# Fitting a helical minibinder to a Mor transcription activator domain

A patch of valine, leucine and methionine poses a chemical problem: its side chains offer no hydrogen bonds, so a partner must recognise it largely by shape while accommodating the charges around it. Such was the site on this Mor transcription activator domain-containing protein from Methylococcaceae.

Target sequence: MTGIIQEMRRVVASVVGDDQKASDVVYALITNFGGERLTMPANDYDKRNQEIKDLHDSGATVEQLARRYRLSPKTIYRILG

Starting binder: SRKALRLLEKFLKKVKKVLDRPELTEKSLRQMLAIEAEYRKDLKGIGMSDREIDAAVILGKRIAVPIAIVDGDPAKIAMARRFAASS

Backbone model:
Amino acid sequence: MTGIIQEMRRVVASVVGDDQKASDVVYALITNFGGERLTMPANDYDKRNQEIKDLHDSGATVEQLARRYRLSPKTIYRILG
Amino acid sequence: SRKALRLLEKFLKKVKKVLDRPELTEKSLRQMLAIEAEYRKDLKGIGMSDREIDAAVILGKRIAVPIAIVDGDPAKIAMARRFAASS
């Protein structure tokens, strides 16, 4: 359930007309709001965070999750609690 | 959520169109504030609460800043930051 961030990237790509620029925008947004809750519908965050927890329970490392979701390891640790 | 994402896309496209104008003035900021008002109205029309609308507007304004940064134009960046800081 990384779909909301991928959908946001697709929306931004439509706006800026460039896939790389859209990825840079989404990355900057994630890194600039790394301690803050993004204001998408709350259930979309819950789905992402639950997916991270499930993958970690299944053996994904914090480093793999940080890379996959483009979050800091600190943020991943915070999600895992 | 699909309806909300389409409204976000519409909002960002309109804001970018203003930011892409060759000259950015106080009228440009007023135009983006009008676009924000339209976005709030559209979000209410799909059933979002006032609290959810406030959160969506904050997010949309914050997305506009890195969009301006990747263009690299200092005037666009400054205007996008003014817009994001407005309430």

The 87-residue binder met the target through helices 1 and 3. Each round made several replacements in the working design, the best binder so far, and was compared with it. All structures and outcomes here were computed, with the interface judged from models and nothing measured.

## Helix 3 near the target's Met40

Round 1 introduced A55R+S87N. Neither the binder's Ala55, in helix 3, nor its terminal Ser87 had a steady target contact. Predicted binding stayed about where it was, and the starting binder remained the working design. Arg55 only grazed the target's Met40 and Asn87 found no partner, suggesting that both lay too far out to matter.

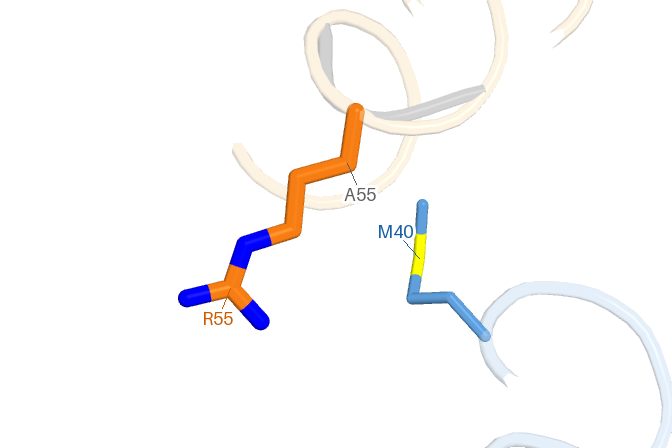
A55R near the target's Met40, with the old binder laid onto the new pose (old side chain gray, new one orange, target residues blue). In every panel, a dashed line is a polar contact in that particular model; only those that persist from model to model count as bonds in the text.

Round 2 brought L8E+L59A. The binder's Leu8 had brushed the target's Val11, while Leu59 had rested on the target's Met40. The pair hurt predicted binding and was dropped. No reliable pose emerged, so new contacts could not be read. A charge beside valine and a shortened side chain beside methionine could each have weakened nonpolar packing.

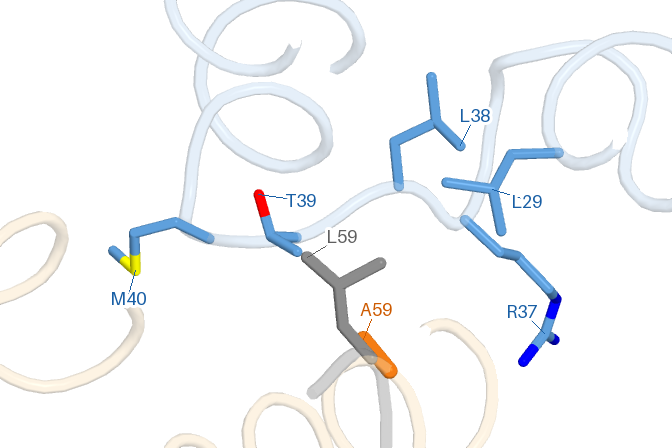
L59A with the target's Leu29, Leu38 and Met40.

In round 3, L5A+L59E+I67A changed the binder's Leu5, which had lain against the target's Glu7 and Val11, its Leu59, and its Ile67, which had met the target's Val12, Val16 and Val25. This binder was expected to bind less readily. Its placement was uncertain, plausibly because alanine leaves gaps and glutamate is costly to withdraw from water.

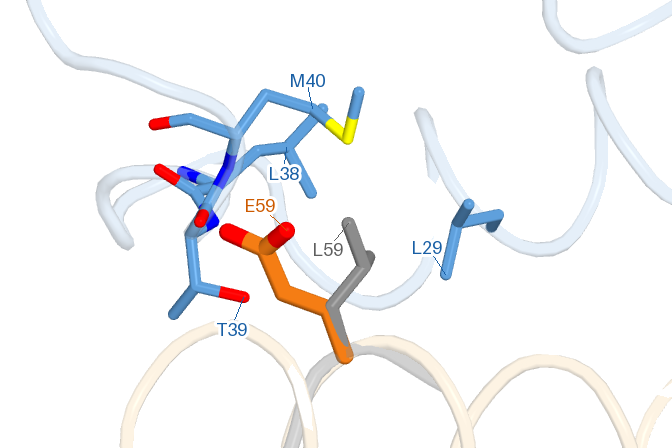
L59E near the target's Leu38 and Met40, with the variant laid onto the earlier pose.

Round 4, L12D+K16E+L59E, put acids at Leu59 and at two helix 1 positions: Leu12 had touched the target's Val15, and Lys16 the target's Val15 and Val16. Modelled binding got worse, with no dependable pose. Lysine's long hydrocarbon stem can cover a valine, whereas these shorter acids probably brought charge too close to the nonpolar surface.

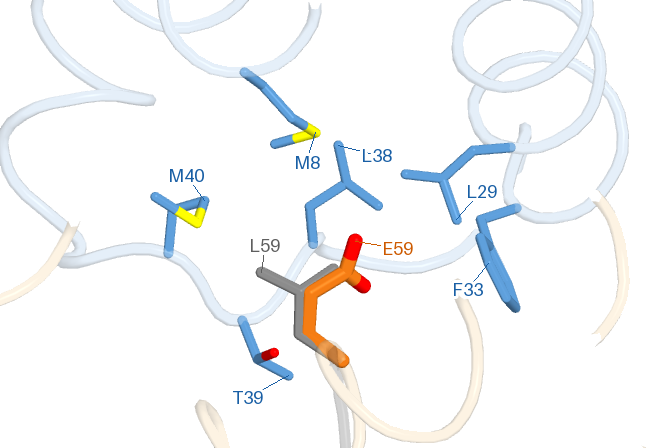
L59E among the target's Met8, Phe33 and Met40, with the variant laid onto the earlier pose.

## The surface around the target's Met8 and Leu29

Round 5 paired L8A+I63F. Besides trimming Leu8, it replaced the binder's Ile63, which had spanned the target's Met8 and Leu29. The change hurt predicted binding, and the complex could not be modelled with confidence. A rigid aromatic ring may have fitted poorly where isoleucine sat, although the loss of Leu8 could also have contributed.

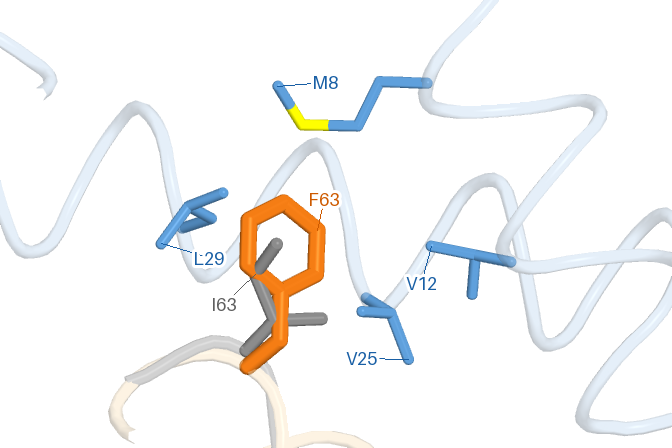
I63F with the target's Met8 and Leu29, the variant laid onto the earlier pose.

With I58Q+I63D in round 6, that same Ile63 changed alongside the binder's Ile58, which had no lasting target contact. The binder was predicted to bind less readily and had no well-defined placement. Aspartate was the likelier cause, since neither methionine nor leucine could compensate for its charge.

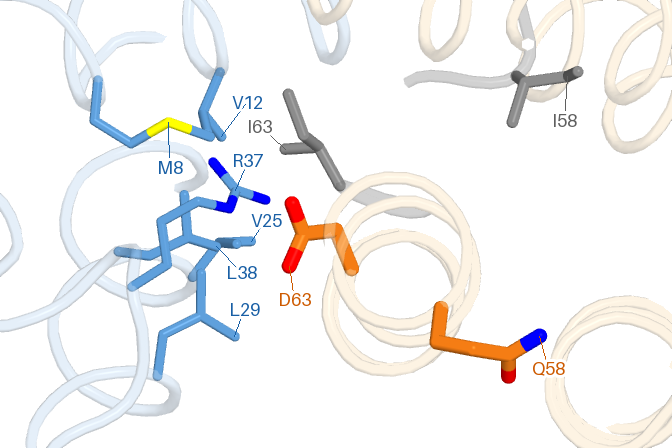
I63D and I58Q with the target's Met8, Leu29 and Leu38.

Round 7 was chemically conservative: K13R+I63L+I67V altered both interface isoleucines and the binder's Lys13, which had hydrogen-bonded to the target's Ser14 and leaned on it and Val15. Computed binding got worse, again without a trustworthy pose. Leucine branches differently from isoleucine and valine is shorter, so exact shape may have mattered, though arginine could have shared the blame.

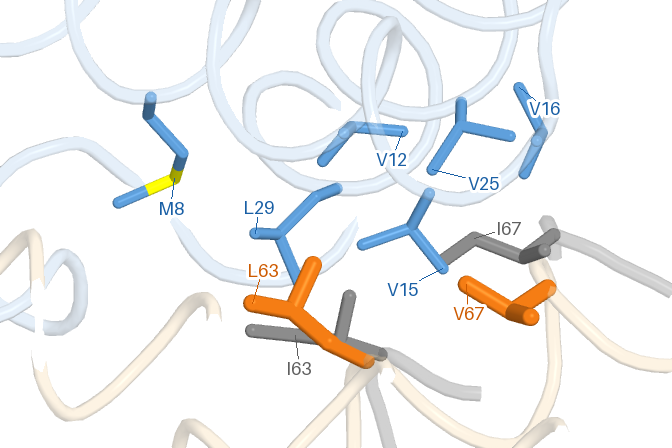
I63L and I67V with the target's Met8, Val12, Val16, Val25 and Leu29.

## Helix 1 along the target's Val11

Round 8 tested E9L+L59I. The binder's Glu9 had lain on the target's Val11 and hydrogen-bonded to its Ser14, while Leu59 had covered the target's Met40. The pair hurt modelled binding and left the pose unresolved. Leucine could not keep that hydrogen bond, but its bulk or the altered branching at position 59 could equally have been responsible.

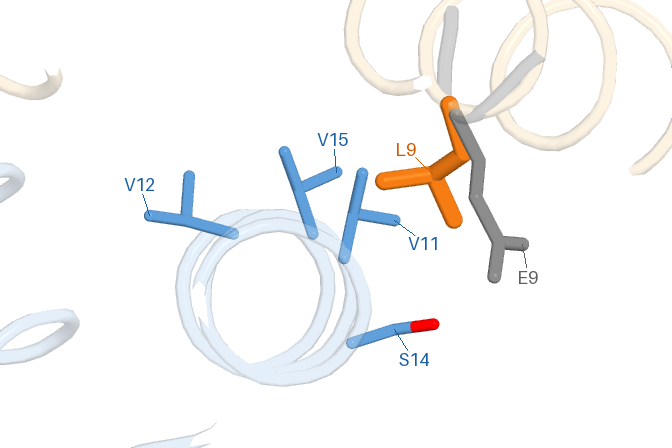
E9L beside the target's Val11 and Ser14, with the variant laid onto the earlier pose.

Round 9, L5F+K16Q+I63E, revisited three binder residues: Leu5 by the target's Glu7 and Val11, Lys16 by its Val15 and Val16, and Ile63 by its Met8 and Leu29. The variant was expected to bind less readily. No convincing complex formed in the model, and an acid at position 63 was again a plausible culprit.

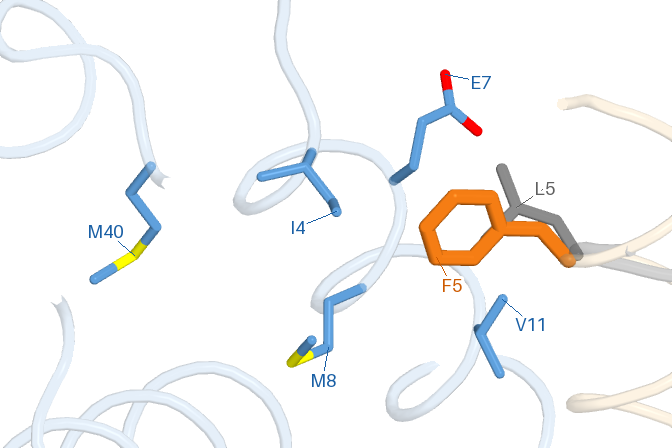
L5F with the target's Ile4, Glu7, Met8 and Val11.

In round 10, E9F+R62Q replaced Glu9 together with the binder's Arg62, which had rested on the target's Phe33 and formed a salt bridge with its Glu36. Predicted binding got worse, and the pose was indeterminate. Glutamine could not preserve the ion pair, and phenylalanine may have been too bulky at position 9.

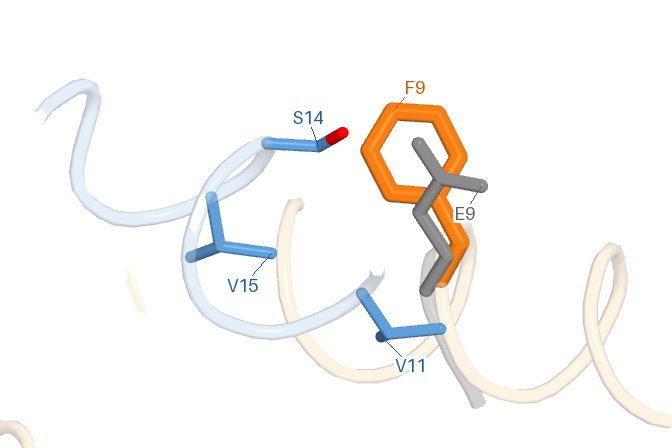
E9F beside the target's Val11, Ser14 and Val15.

Round 11 combined E9P+K16Q+A55T. The binder's Glu9 had engaged the target's Val11 and Ser14, Lys16 had covered the target's Val15 and Val16, and Ala55 had no steady partner. The combination helped predicted binding greatly and became the working design.

Pro9 sat on the target's Val11, Gln16 only skimmed its Val15, and Thr55 stayed clear. The pose shifted, bringing binder Arg2 onto target Ile4 and binder Val65 onto target Leu38, and adding a backbone hydrogen bond between binder Arg21 and target Arg78. Binder Lys13 left target Ser14, and binder Arg62 left target Phe33. Proline usually strains a helix, but its compact ring or its effect on the backbone may have favored this seating. No replacement was isolated.

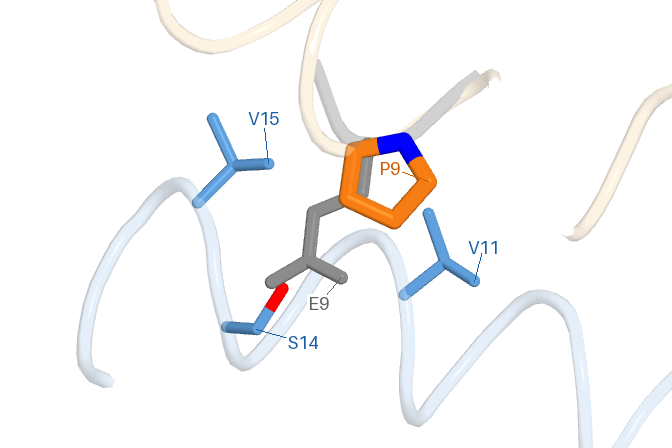
E9P with the target's Val11, Ser14 and Val15, the old binder laid onto the new pose.

Round 12 added L8R+R81K to this working design. The binder's Leu8 now pressed on the target's Val11, whereas its Arg81, in helix 4, had no steady contact. The variant was predicted to bind far less readily and lacked a reliable pose. Exchanging a nonpolar contact for a large charged group seemed the likelier cause.

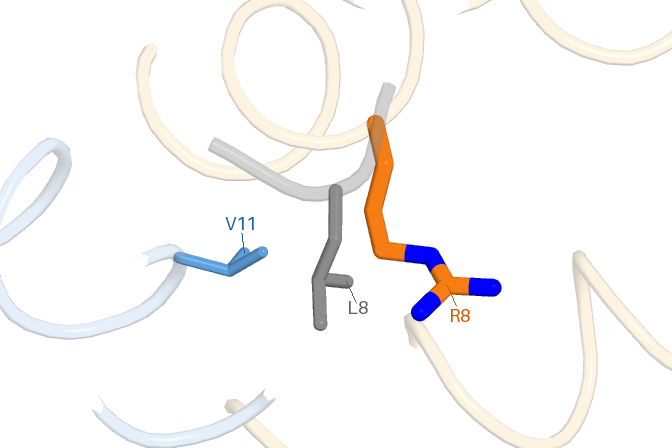
L8R beside the target's Val11.

## The target's Val25 and its surroundings

Round 13 made L19H+V70I+D71K. The binder's Leu19 had shared a backbone hydrogen bond with the target's Arg78. Binder Val70 had touched the target's Lys21 and Tyr45, with a backbone hydrogen bond to its Arg48, and binder Asp71 had formed a salt bridge with that same lysine. Modelled binding got far worse. No pose could be trusted, but turning an ion pair into two neighbouring positive charges offered a likely explanation.

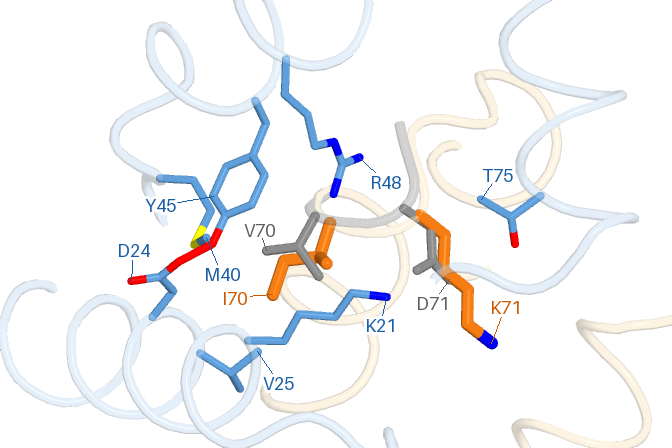
V70I and D71K near the target's Lys21, Tyr45 and Arg48, with the variant laid onto the earlier pose.

Round 14 applied L12H+I63A+G72E. The binder's Leu12 had covered the target's Val15, Ile63 had met the target's Leu29, and the loop residue Gly72 had brushed the target's Arg48, Asn49 and Ile79. The set hurt predicted binding severely and gave no credible pose. Two hydrophobic side chains were lost, and the loop may also have needed glycine's flexibility.

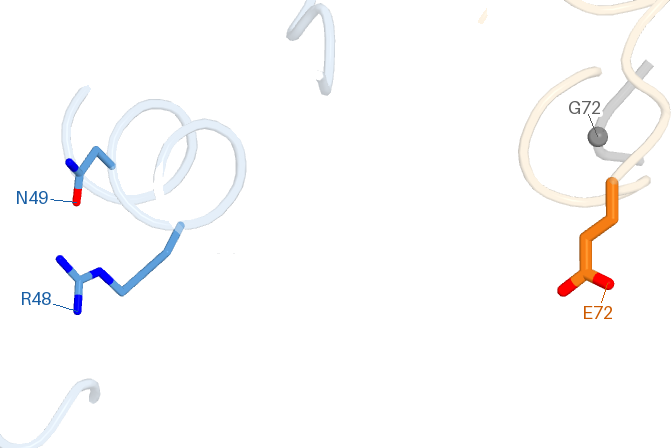
G72E near the target's Arg48 and Asn49.

Round 15 tried K13E+R21K+P66R. Binder Lys13 had touched target Val15, binder Arg21 had made its backbone bond to target Arg78, and binder Pro66 had nestled among the target's Val25, Leu29, Leu38 and Met40. The variant was expected to bind less readily. Glu13 kept its contact, Lys21 had none, and Arg66 lay across the target's Val25, Ala28 and Leu29. The binder shifted toward the target's Met8 and Val12, losing contacts with its Leu38, Met40 and Tyr45. Arginine's charge may have suited this nonpolar spot poorly.

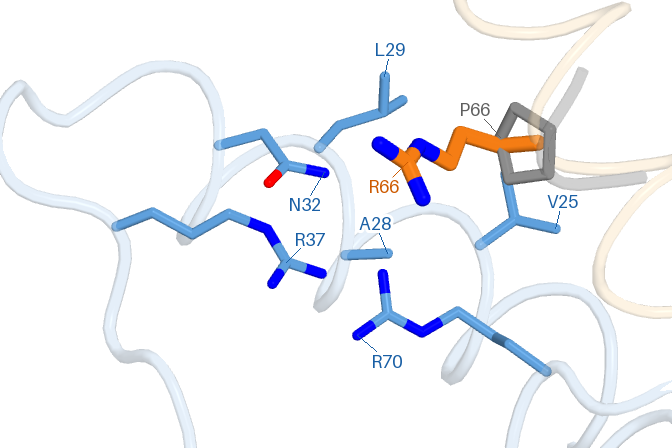
P66R with the target's Val25, Ala28 and Leu29, the old binder laid onto the new pose.

Round 16, P9K+I67M, replaced the binder's Pro9, on the target's Val11, and its Ile67, on the target's Val16 and Val25. Computed binding got far worse, with no secure pose. Both replacements were longer and more flexible, perhaps a poor exchange for compact side chains against valines.

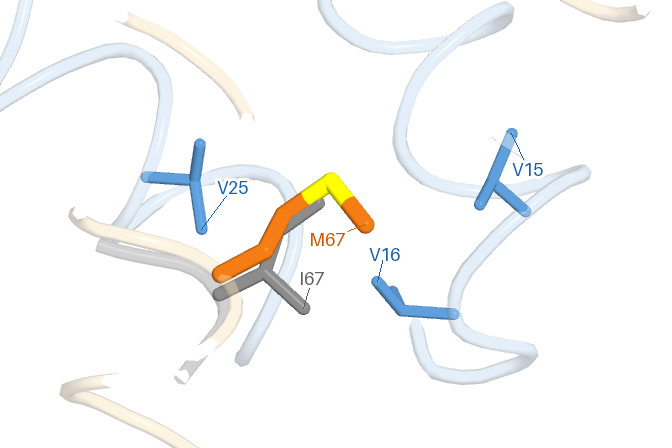
I67M with the target's Val15, Val16 and Val25, the variant laid onto the earlier pose.

Round 17 introduced Q16K+P66A. The binder's Gln16 had only skimmed the target's Val15, while Pro66 had contacted the target's Val25, Leu29, Leu38 and Met40. The pair helped predicted binding greatly and became the working design.

The restored Lys16 lightly touched the target's Val15 and Val16, and Ala66 fitted against its Val25, Ala28 and Leu29. In a shifted pose, binder Leu59 and Ile63 reached target Met8, and binder Arg62 regained target Phe33. The binder's Arg21, Val65 and Ile69 left the target's Arg78, Leu38 and Met40, respectively. Alanine may have regularised helix 3 and allowed a close approach without arginine's bulk or charge, though Lys16 could have contributed.

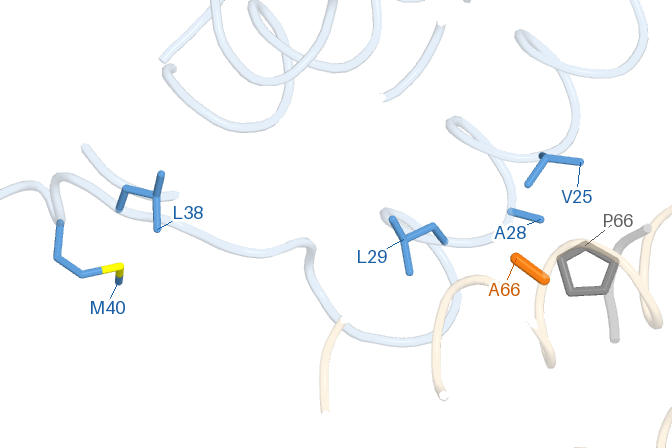
P66A with the target's Val25, Ala28, Leu29, Leu38 and Met40.

Round 18 changed that design by P9N+I58M. The binder's Pro9 had still rested on the target's Val11, and Ile58 had no steady partner. The variant was predicted to bind far less readily. Asn9 merely grazed the target's Val11, Ser14 and Val15, Met58 remained uninvolved, and the pose moved, bringing binder Leu5 onto target Val11. Losing proline's close nonpolar fit was the more likely cause.

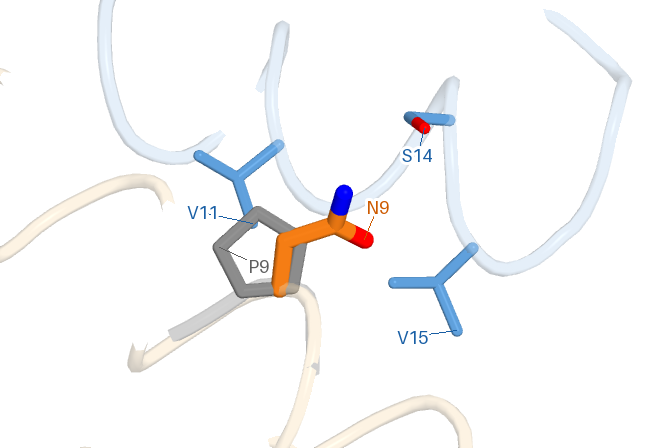
P9N with the target's Val11, Ser14 and Val15, the old binder laid onto the new pose.

Round 19 tested R62Q+V70F. The binder's Arg62 had engaged the target's Phe33 and Glu36, and Val70 had lain against the target's Lys21, Asp24 and Val25. Modelled binding got far worse. Gln62 lost the salt bridge and only brushed the target's Leu29 and Leu38, while Phe70 kept valine's partners and added the target's Ala28. The binder shifted, gaining contacts with the target's Val12, Val15 and Val16 but losing others with its Met8 and Phe33. The missing ion pair, or a large ring tilting helix 3, could have been responsible.

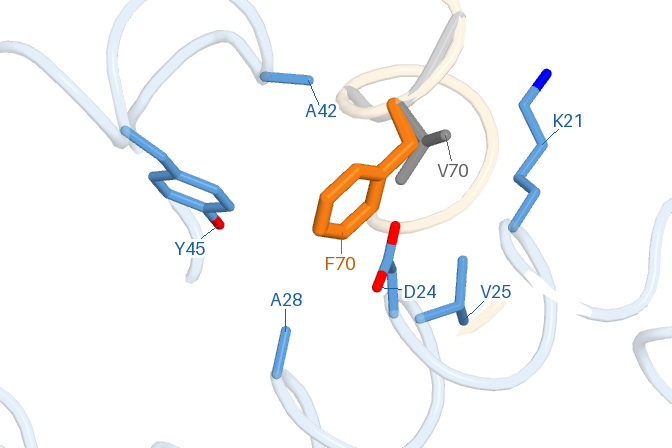
V70F with the target's Lys21, Asp24, Val25 and Ala28, the old binder laid onto the new pose.

## The whole interface

The best design came from round 17 and carried E9P+A55T+P66A relative to the start, position 16 having returned to lysine. It was predicted to bind far better than the starting binder, with a confidently modelled interface.

Final binder: SRKALRLLPKFLKKVKKVLDRPELTEKSLRQMLAIEAEYRKDLKGIGMSDREIDTAVILGKRIAVAIAIVDGDPAKIAMARRFAASS

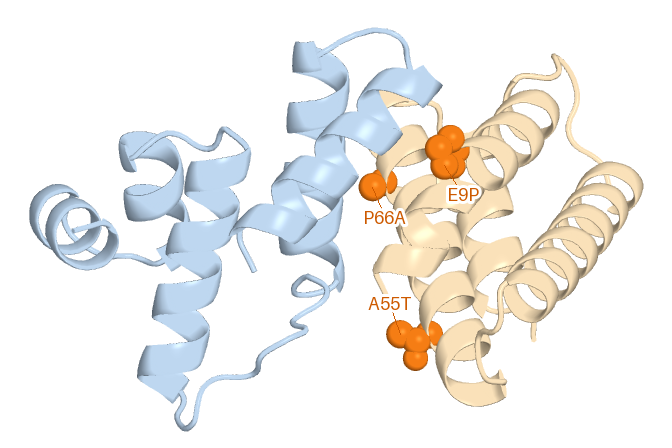
The final complex, with the target pale blue, the binder pale orange and side chains differing from the start as orange spheres.

The predictions favored a closely fitted nonpolar face, although grouped replacements left each position's role an inference. On binder helix 1, Leu5 met the target's Ile4 and Glu7, Leu8 and Pro9 covered its Val11, and Leu12 and Lys13 covered its Val15. On helix 3, Leu59 and Ile63 shared the target's Met8, with Ile63 also on its Leu29. Binder Val65 met target Phe33, the small Ala66 sat against the target's Val25, Ala28 and Leu29, and binder Ile67 and Val70 flanked that valine.

The models also favored complementary charges at the rim: binder Arg2 with target Glu7, binder Arg62 with target Glu36, and binder Asp71 with target Lys21. They argued against breaking the latter two pairs, placing charges at binder positions 8, 12, 59, 63 or 66, or putting aromatic rings at 5, 9, 63 or 70. Even similar aliphatic side chains at 59, 63 and 67 appeared only in variants with poorer predicted binding, suggesting that this target selected for shape as well as hydrophobicity.